Student: The target is thiamine phosphate synthase from Aquirufa, possibly just one domain of it, and the binder is a nanobody.

Target sequence: MRKEMLGGIYLILDITMDKVELLNKLNEIIQEEIAAVQIWDNFQLDDTKLELIQEIIQMCHQNGIPVLINNQWELLGLTQLDGVHWDKIPADIQKIQQACSQDILWGITSNNDLSVVQEAKKNGFDYISFCSMFPSSTANSCDLVRFDVVQAASEMTSIPIYLAGGIKPENLDLLNELPYTGIALVSGIMSSDQPREAIKKYQLNIKK

Starting nanobody: EVQLVESGGGLVQAGGSLRLSCVASGIIISLYAIAWYRQPPGNERDWVATIFRKSIAYADSVKGRFTVSRDNAKNTLYLQMNSLEPEDTATYYCWDQDNNIWGQGTLVTVSS

Predicted structure:
């Protein structure tokens, strides 16, 4: 399984969504070139959810797309997940990393506190995601990230940077002034009745 | 320290034009993402446009009618509003996203 995170669109899935709708939309989306899929940790684990997660992984892996889990790193032992995206770096991150395959991808949400970038560098993280770049009803009360903080982070490290929160095709040109590897999206694609067309709108405006 | 002051609001007939100014002090306006927002009477603030470096983004409702420009020597952001409609009636604010500083606003009233 590949470890490298490619640029472009990083899709975040709410698996509490209707299963049939989710899988149908995901099947359309994975025909496009996307960087990764993340399963958001807003669910309670049971056998049904575990089966859904495994089905998502199988679909994505057939298209060469890595699948990450938000926070719930213990699922690495039950599934073929490719990585973990942390909302906050746990105090015992090094112990967790030592218990895992070296092929596991590690991601972290960052904000206006650049010490998060230094912690990501120290612990060998594979990417950093800044949230939120714009106001968003979906992101719900995330503090806005300053554009100069993103610029400063890019000067501190070569770790790939993803941008998230409130991103729409009409505001994406502003982000193209910043050095990023890709953008992370939740509702802009999965809420659409035509998710493949929604992805293409973002792809047309992503940094050339 | 950082201060944004809007001006140029007033009463205008539908179809008319108006230019708003946002004068900044305590920052160099060209280094930051600066936005125009508007608050219609009895409603929440709505995004209008944002400028960052060379890039400008507009809300769909104003695209083609409103133009943002910046005079770096005067440390001033402008909003040129053309083809005004009664629905454009609002208090217009400029906002420094990076420092989270709002101006006091300038009222624009568009009469039919």
């Amino acid at each position: 399984m590949r470890k490298e995170m490619l640029g472009g669109i990083y899709l975040i899935l709410d698996i509490t969504m209707d299963k049939v709708e989710l899988l149908n939309k995901l099947n359309e989306i994975i025909q496009e070139e996307i960087a990764a899929v993340q399963i958001w940790d807003n669910f309670q684990l049971d056998d049904t959810k575990l089966e859904l997660i495994q089905e998502i992984i199988q679909m994505c892996h057939q298209n060469g797309i890595p699948v990450l889990i938000n926070n719930q790193w213990e699922l690495l032992g039950l599934t073929q997940l490719d990585g973990v995206h942390w909302d906050k770096i746990p105090a015992d991150i090094q112990k967790i990393q030592q218990a895992c395959s070296q092929d596991i991808l590690w991601g972290i949400t960052s904000n206006n506190d650049l010490s998060v970038v230094q912690e990501a560098k120290k612990n060998g993280f594979d990417y950093i995601s800044f949230c939120s770049m714009f106001p968003s009803s979906t992101a719900n009360s995330c503090d806005l990230v300053r554009f100069d903080v993103v610029q400063a982070a890019s000067e501190m490290t070569s770790i790939p940077i993803y941008l998230a929160g409130g991103i729409k095709p009409e505001n994406l040109d502003l982000l193209n002034e910043l050095p990023y590897t890709g953008i992370a999206l939740v509702s802009g694609i999965m809420s659409s009745d035509q998710p493949r067309e929604a992805i293409k709108k973002y792809q047309l405006n992503i940094k050339k | 320290e950082v201060q944004l002051v809007e001006s140029g609001g007033g009463l205008v007939q539908a179809g008319g034009s108006l230019r708003l100014s946002c004068v900044a002090s305590g920052i160099i306006i060209s280094l930051y993402a600066i936005a125009w927002y508007r608050q219609p009477p009895g409603n929440e603030r709505d995004w209008v446009a944002t400028i960052f470096r060379k890039s400008i983004a507009y809300a769909d409702s104003v695209k083609g009618r409103f133009t943002v420009s910046r005079d770096n020597a005067k440390n001033t952001l402008y909003l040129q509003m053309n083809s005004l409609e009664p629905e454009d009636t609002a208090t217009y604010y400029c906002w420094d996203q990076d420092n989270n500083i709002w101006g006091q606003g300038t009222l624009v009233t568009v009469s039919s």

How does the starting design sit on the target?

Tutor: The structures and binding changes here are all computed, not measured. Numbering runs sequentially along each chain and follows no antibody scheme.

The nanobody's CDR2 lies against a helical patch: Thr50, Ser55 and Ala57 meet target Leu174, Phe52 rests among target Phe147, Glu177 and Leu178, and Arg53 and Ser55 supply hydrogen bonds. Ala33 in CDR1 also touches target Phe147. In CDR3, Trp95, Gln97 and Asp98 reach the target's loop residues Leu144, Met133 and Arg146, respectively. Framework residues Trp47 and Asp60 sit by target Glu170.

Student: What does the replacement Phe52Asn do in CDR2?

Tutor: Predicted binding is reduced. The phenylalanine ring lies against target Phe147, Glu177 and Leu178, and with asparagine the nanobody has no reliable placement. A small polar amide is probably a poor match for this largely greasy patch.

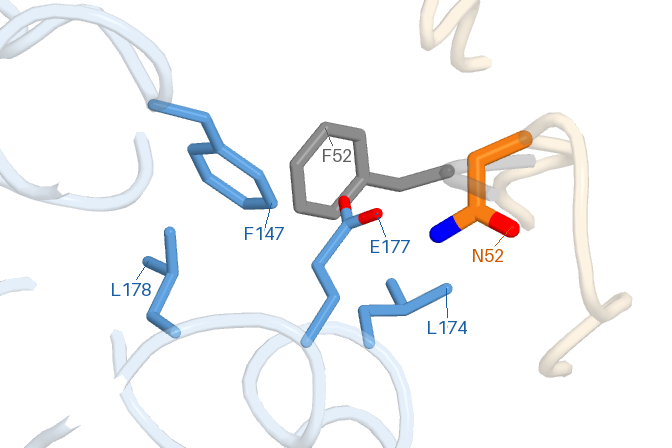
Phe52Asn beside target Phe147, Leu174, Glu177 and Leu178, with the old side chain gray, the new one orange and target residues blue. Dashes in these pictures mark polar contacts in a single prediction; the discussion ignores those that don't recur across predictions.

Student: And Tyr32Phe, in CDR1?

Tutor: This design is expected to be a weaker binder than the start. Tyr32 only grazes target Asp148, yet removing its hydroxyl leaves the binding arrangement uncertain. So faint a contact does not readily explain the loss.

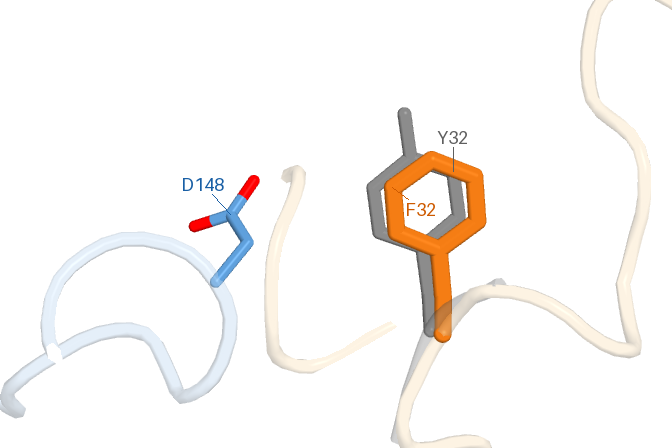
Tyr32Phe, shown with target Asp148.

Student: What about Leu31Ile next door?

Tutor: Predicted binding is essentially unchanged. Neither isomer keeps up a contact with the target, so moving the side chain's branch point seems to matter little. The starting design remains the running best.

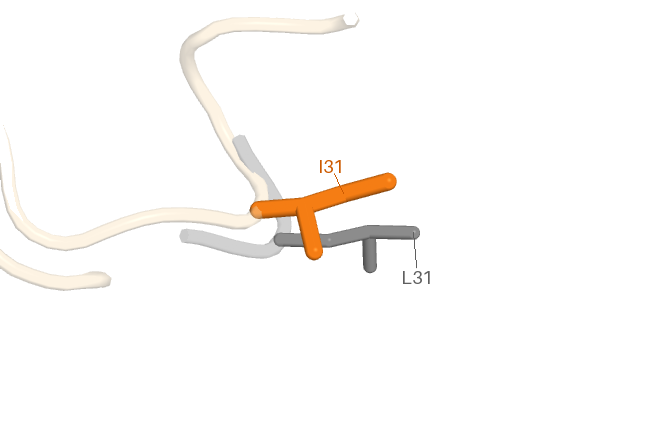
Leu31Ile, with no target residue near enough to draw.

Student: How does Arg53Pro fare in CDR2?

Tutor: Predicted affinity decreases. Arg53 hydrogen-bonds to target Gln151 and to the backbone of target Glu177, and also leans on that glutamate. The proline design cannot be placed with confidence. Proline has no hydrogen-bond donor and restricts the backbone, and either property could be responsible.

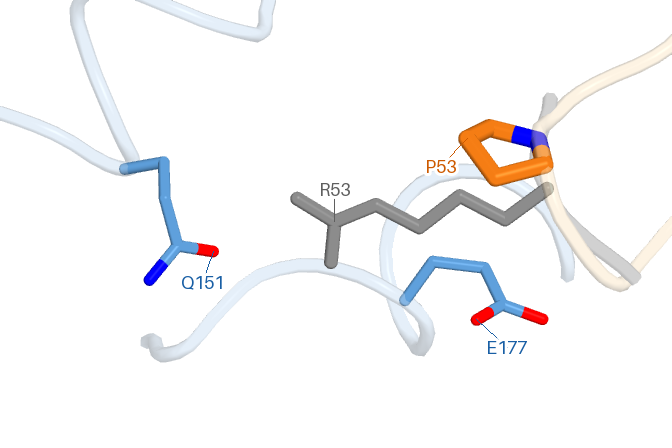
Arg53Pro laid onto the earlier design's pose, with target Gln151 and Glu177.

Student: What happens in CDR3 with Asp98Phe?

Tutor: The modelled interaction gets weaker. Asp98 lies against target Arg146 and hydrogen-bonds to the backbone of target Phe147, though it is near the like charge of target Asp148. Phenylalanine removes that charge but cannot make the side-chain bond, and no dependable pose emerges. The polar contact may be worth more than the repulsion costs.

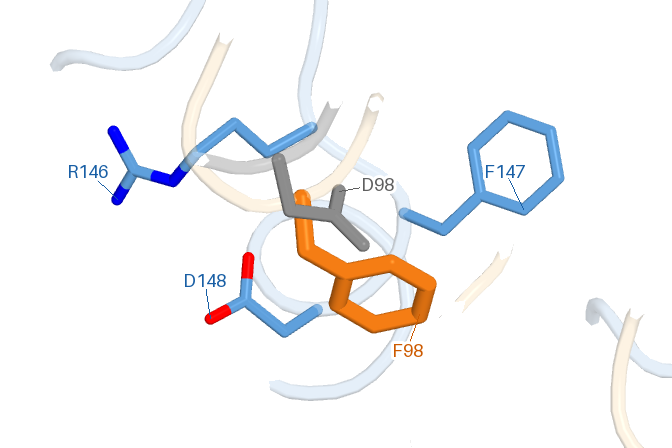
Asp98Phe near target Arg146, Phe147 and Asp148.

Student: And Asn99Gln, one position along?

Tutor: Predicted affinity stays about the same. Asn99 has no lasting contact in the starting design, and the longer glutamine merely brushes target Arg146, apparently too lightly to matter. The replacement is not kept.

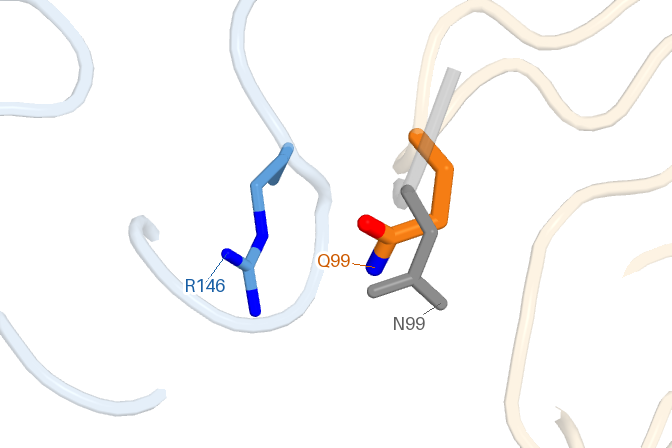
Asn99Gln, shown with target Arg146.

Student: What comes of Gln97Phe in the same loop?

Tutor: Predicted binding is reduced. Gln97 forms a hydrogen bond with the backbone of target Met133, whereas the phenylalanine design has no well-defined position on the target. The likely cost is losing the amide, whose bond a hydrocarbon ring cannot reproduce.

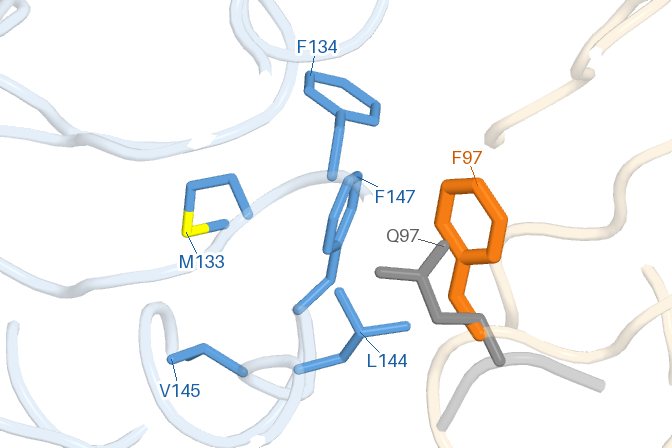
Gln97Phe among target Met133, Phe134, Leu144, Val145 and Phe147.

Student: Back in CDR2, what about Phe52Leu?

Tutor: It is expected to be a weaker binder than the start. The ring's contacts with target Phe147, Glu177 and Leu178 give way to an uncertain pose. Since leucine is nonpolar too, the size or flat shape of phenylalanine probably matters as well.

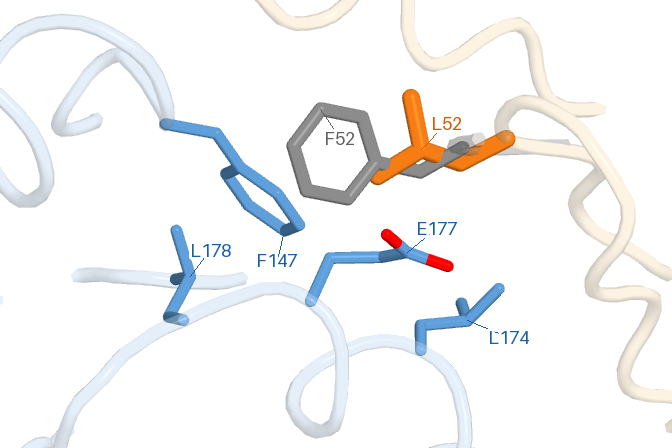
Phe52Leu with target Phe147, Leu174, Glu177 and Leu178.

Student: What does Tyr58Gly do, further along CDR2?

Tutor: Predicted affinity increases, and this design becomes the running best. Tyrosine and glycine both only skim target Glu170, so the contacts do not explain the gain. Removing the bulky ring or freeing the backbone might help the loop settle, but that is conjecture.

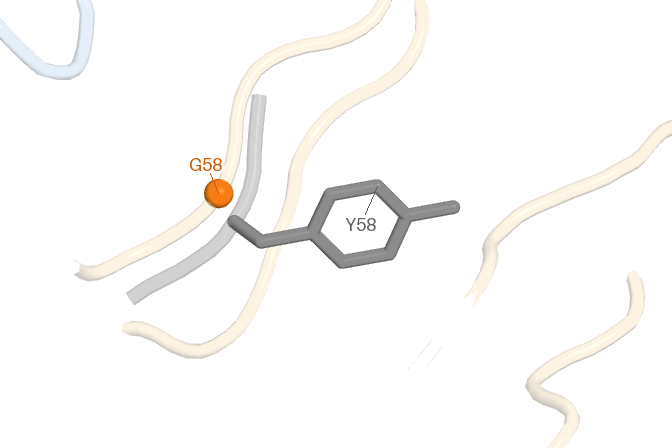
Tyr58Gly, with no target residue close enough to be shown.

Student: With Gly58 in place, how does Phe52Leu fare?

Tutor: The modelled interaction gets much weaker. Phe52 still nestles against target Phe147, Glu177 and Leu178 in the running best, and leucine again leaves the placement unresolved. The preference for the ring seems to persist with Gly58.

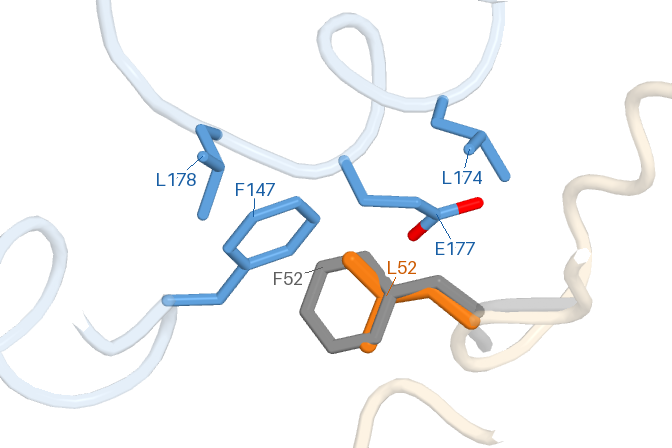
Phe52Leu, drawn beside target Phe147, Leu174, Glu177 and Leu178.

Student: And Ala33Pro in CDR1?

Tutor: Predicted binding is greatly improved, so Pro33 joins Gly58 in the running best. Like alanine, proline sits against target Phe147. The new hydrogen bonds appear over in CDR3, from Asp98 to the backbone of target Asp148 and from Asn99 to target Arg146. Proline's nonpolar ring suits an aromatic neighbour, and its rigidity may seat the nanobody so that CDR3 engages more closely.

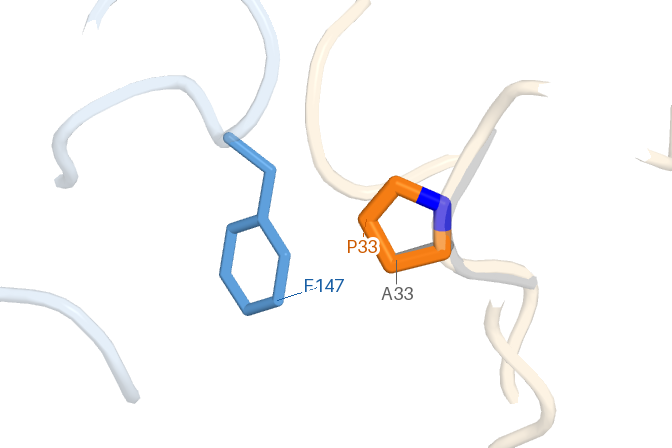
Ala33Pro next to target Phe147.

Student: What is the effect of Asp98Gln on that design?

Tutor: Predicted affinity decreases. Asp98 now rests on target Arg146 and Phe147, bonds through its own backbone to Arg146, and hydrogen-bonds to the target backbone at Phe147 and Asp148. Glutamine still touches Arg146 and makes a hydrogen bond to Asp148, but loses the backbone bonds and the Phe147 contact. Relieving the like-charge pairing apparently does not compensate.

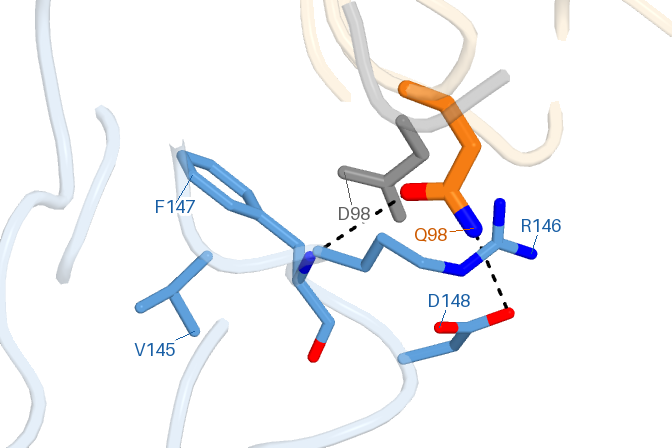
Asp98Gln with target Val145, Arg146, Phe147 and Asp148.

Student: How about Ser55Thr in CDR2?

Tutor: This design is expected to be a stronger binder, and Thr55 is carried forward. Threonine preserves serine's contacts with target Leu174 and Glu177, including hydrogen bonds to Glu177 from both side chain and backbone, and also reaches target Asp173. The nanobody's Arg53 regains the bond to target Gln151 that it has in the starting design. The added methyl group plausibly extends the packing while the hydroxyl keeps its role.

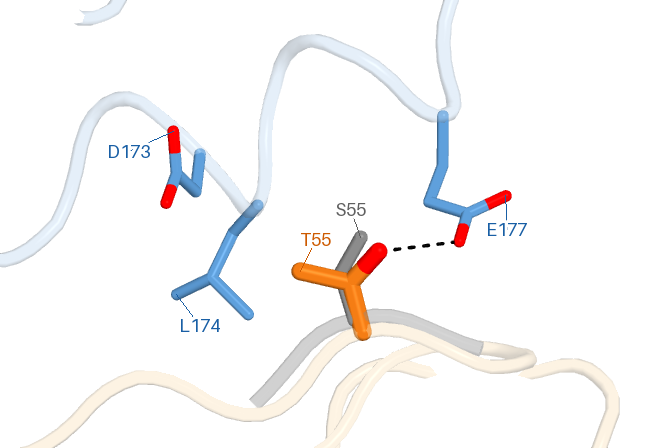
Ser55Thr beside target Asp173, Leu174 and Glu177.

Student: What follows from Thr50Tyr in the same loop?

Tutor: Predicted binding is sharply reduced. Thr50 touches target Leu174, and tyrosine touches both that residue and target Phe134. However, the nanobody shifts, and its Ala57 comes away from Leu174. The large ring probably does not fit without displacing its surroundings, which shows how a side chain can gain a contact while the design as a whole suffers.

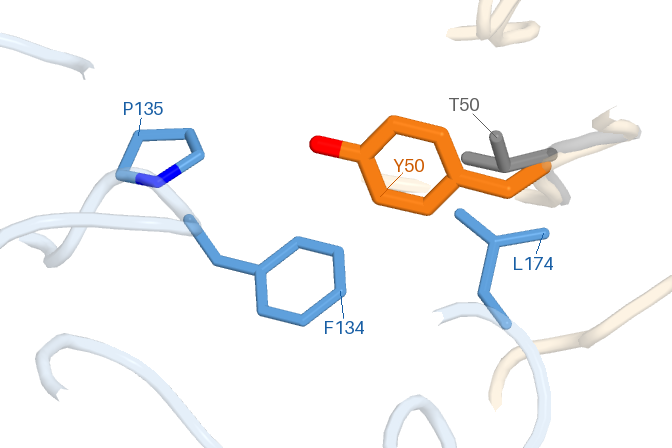
Thr50Tyr with target Phe134, Pro135 and Leu174.

Student: And Asp98Leu in CDR3?

Tutor: The modelled interaction gets far weaker than in the running best. Aspartate's hydrogen bonds along target Arg146, Phe147 and Asp148 give way to a complex with no trustworthy pose. Leucine has a similar branched shape but no side-chain oxygens, suggesting that shape alone is insufficient here.

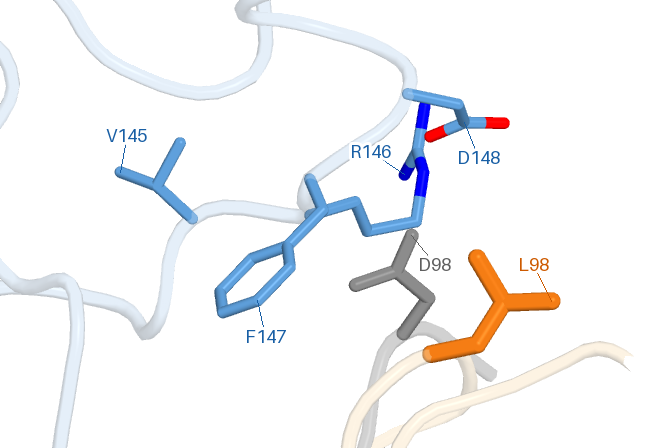
Asp98Leu near target Val145, Arg146, Phe147 and Asp148.

Student: What does Phe52Asn do to the running best?

Tutor: Predicted affinity decreases steeply. With asparagine in place of the ring that covers target Phe147, Glu177 and Leu178, the nanobody's position is again in doubt. The replacements kept elsewhere do not appear to make up for that packing.

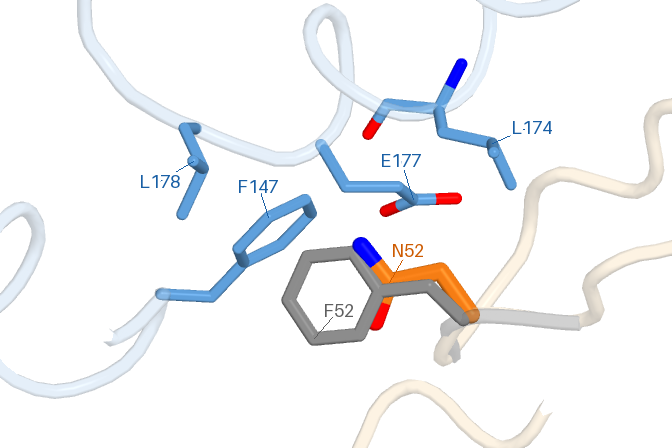
Phe52Asn overlaid on the earlier design's pose, with target Phe147, Leu174, Glu177 and Leu178.

Student: How does Asp98Tyr fare?

Tutor: It is expected to be a much weaker binder. Tyrosine retains the contacts with target Arg146 and Phe147 and the bonds to the target backbone at Phe147 and Asp148, but lacks aspartate's backbone bond to Arg146. In CDR2, Phe52 loses touch with target Glu177 and Leu178, while Arg53 gives up target Gln151 and gains a salt bridge to Glu177. The bulk in CDR3 may disturb the fit across the interface by more than a new salt bridge can repay.

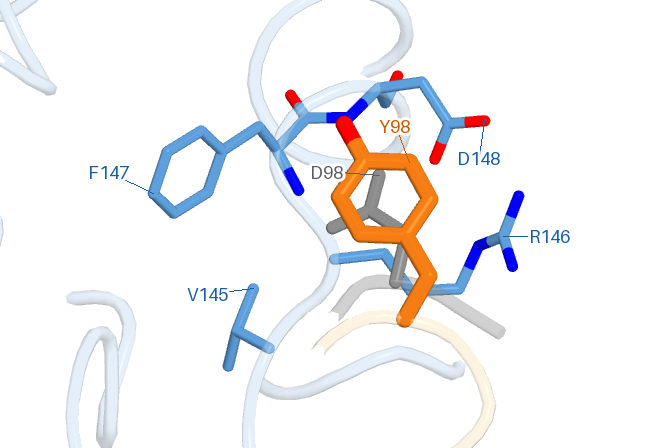
Asp98Tyr with target Val145, Arg146, Phe147 and Asp148.

Student: Which design is best overall?

Tutor: It is the one combining Tyr58Gly, Ala33Pro and Ser55Thr. Its predicted binding is greatly improved over the start, and its interface is modelled with confidence.

Final nanobody: EVQLVESGGGLVQAGGSLRLSCVASGIIISLYPIAWYRQPPGNERDWVATIFRKTIAGADSVKGRFTVSRDNAKNTLYLQMNSLEPEDTATYYCWDQDNNIWGQGTLVTVSS

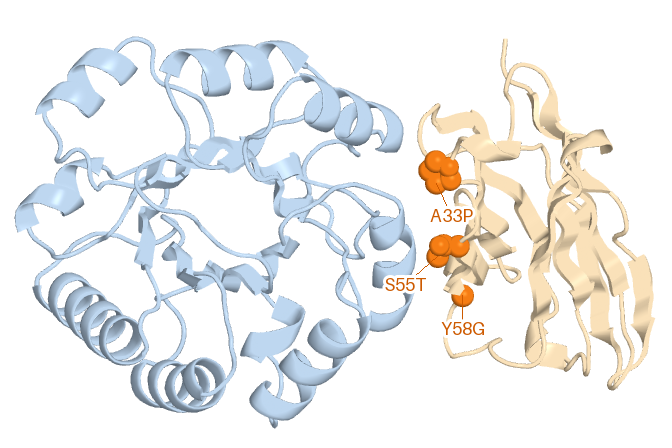
The whole final complex, with the target pale blue, the nanobody pale orange and side chains that differ from the start as orange spheres.

Student: So what does this target want from a binder?

Tutor: The predictions favor close nonpolar packing around target Phe147, Leu174 and Leu178, bordered by hydrogen bonds. On the nanobody, that means the aromatic ring of Phe52, the compact ring of Pro33 and a small residue such as threonine at position 50. Thr55 combines packing with bonds to target Glu177, and Arg53 offers donors to target Gln151 and the Glu177 backbone. Gly58 is favored too, for reasons the contacts leave open.

In CDR3 they favor polar side chains: Gln97 for the backbone of target Met133, Asn99 for target Arg146, and the short Asp98 for the backbone of target Phe147 and Asp148, despite the nearby negative charge.

They argue against leucine or asparagine at nanobody position 52, proline at 53, tyrosine at 50, phenylalanine at 32 or 97, and longer or hydrophobic side chains at 98.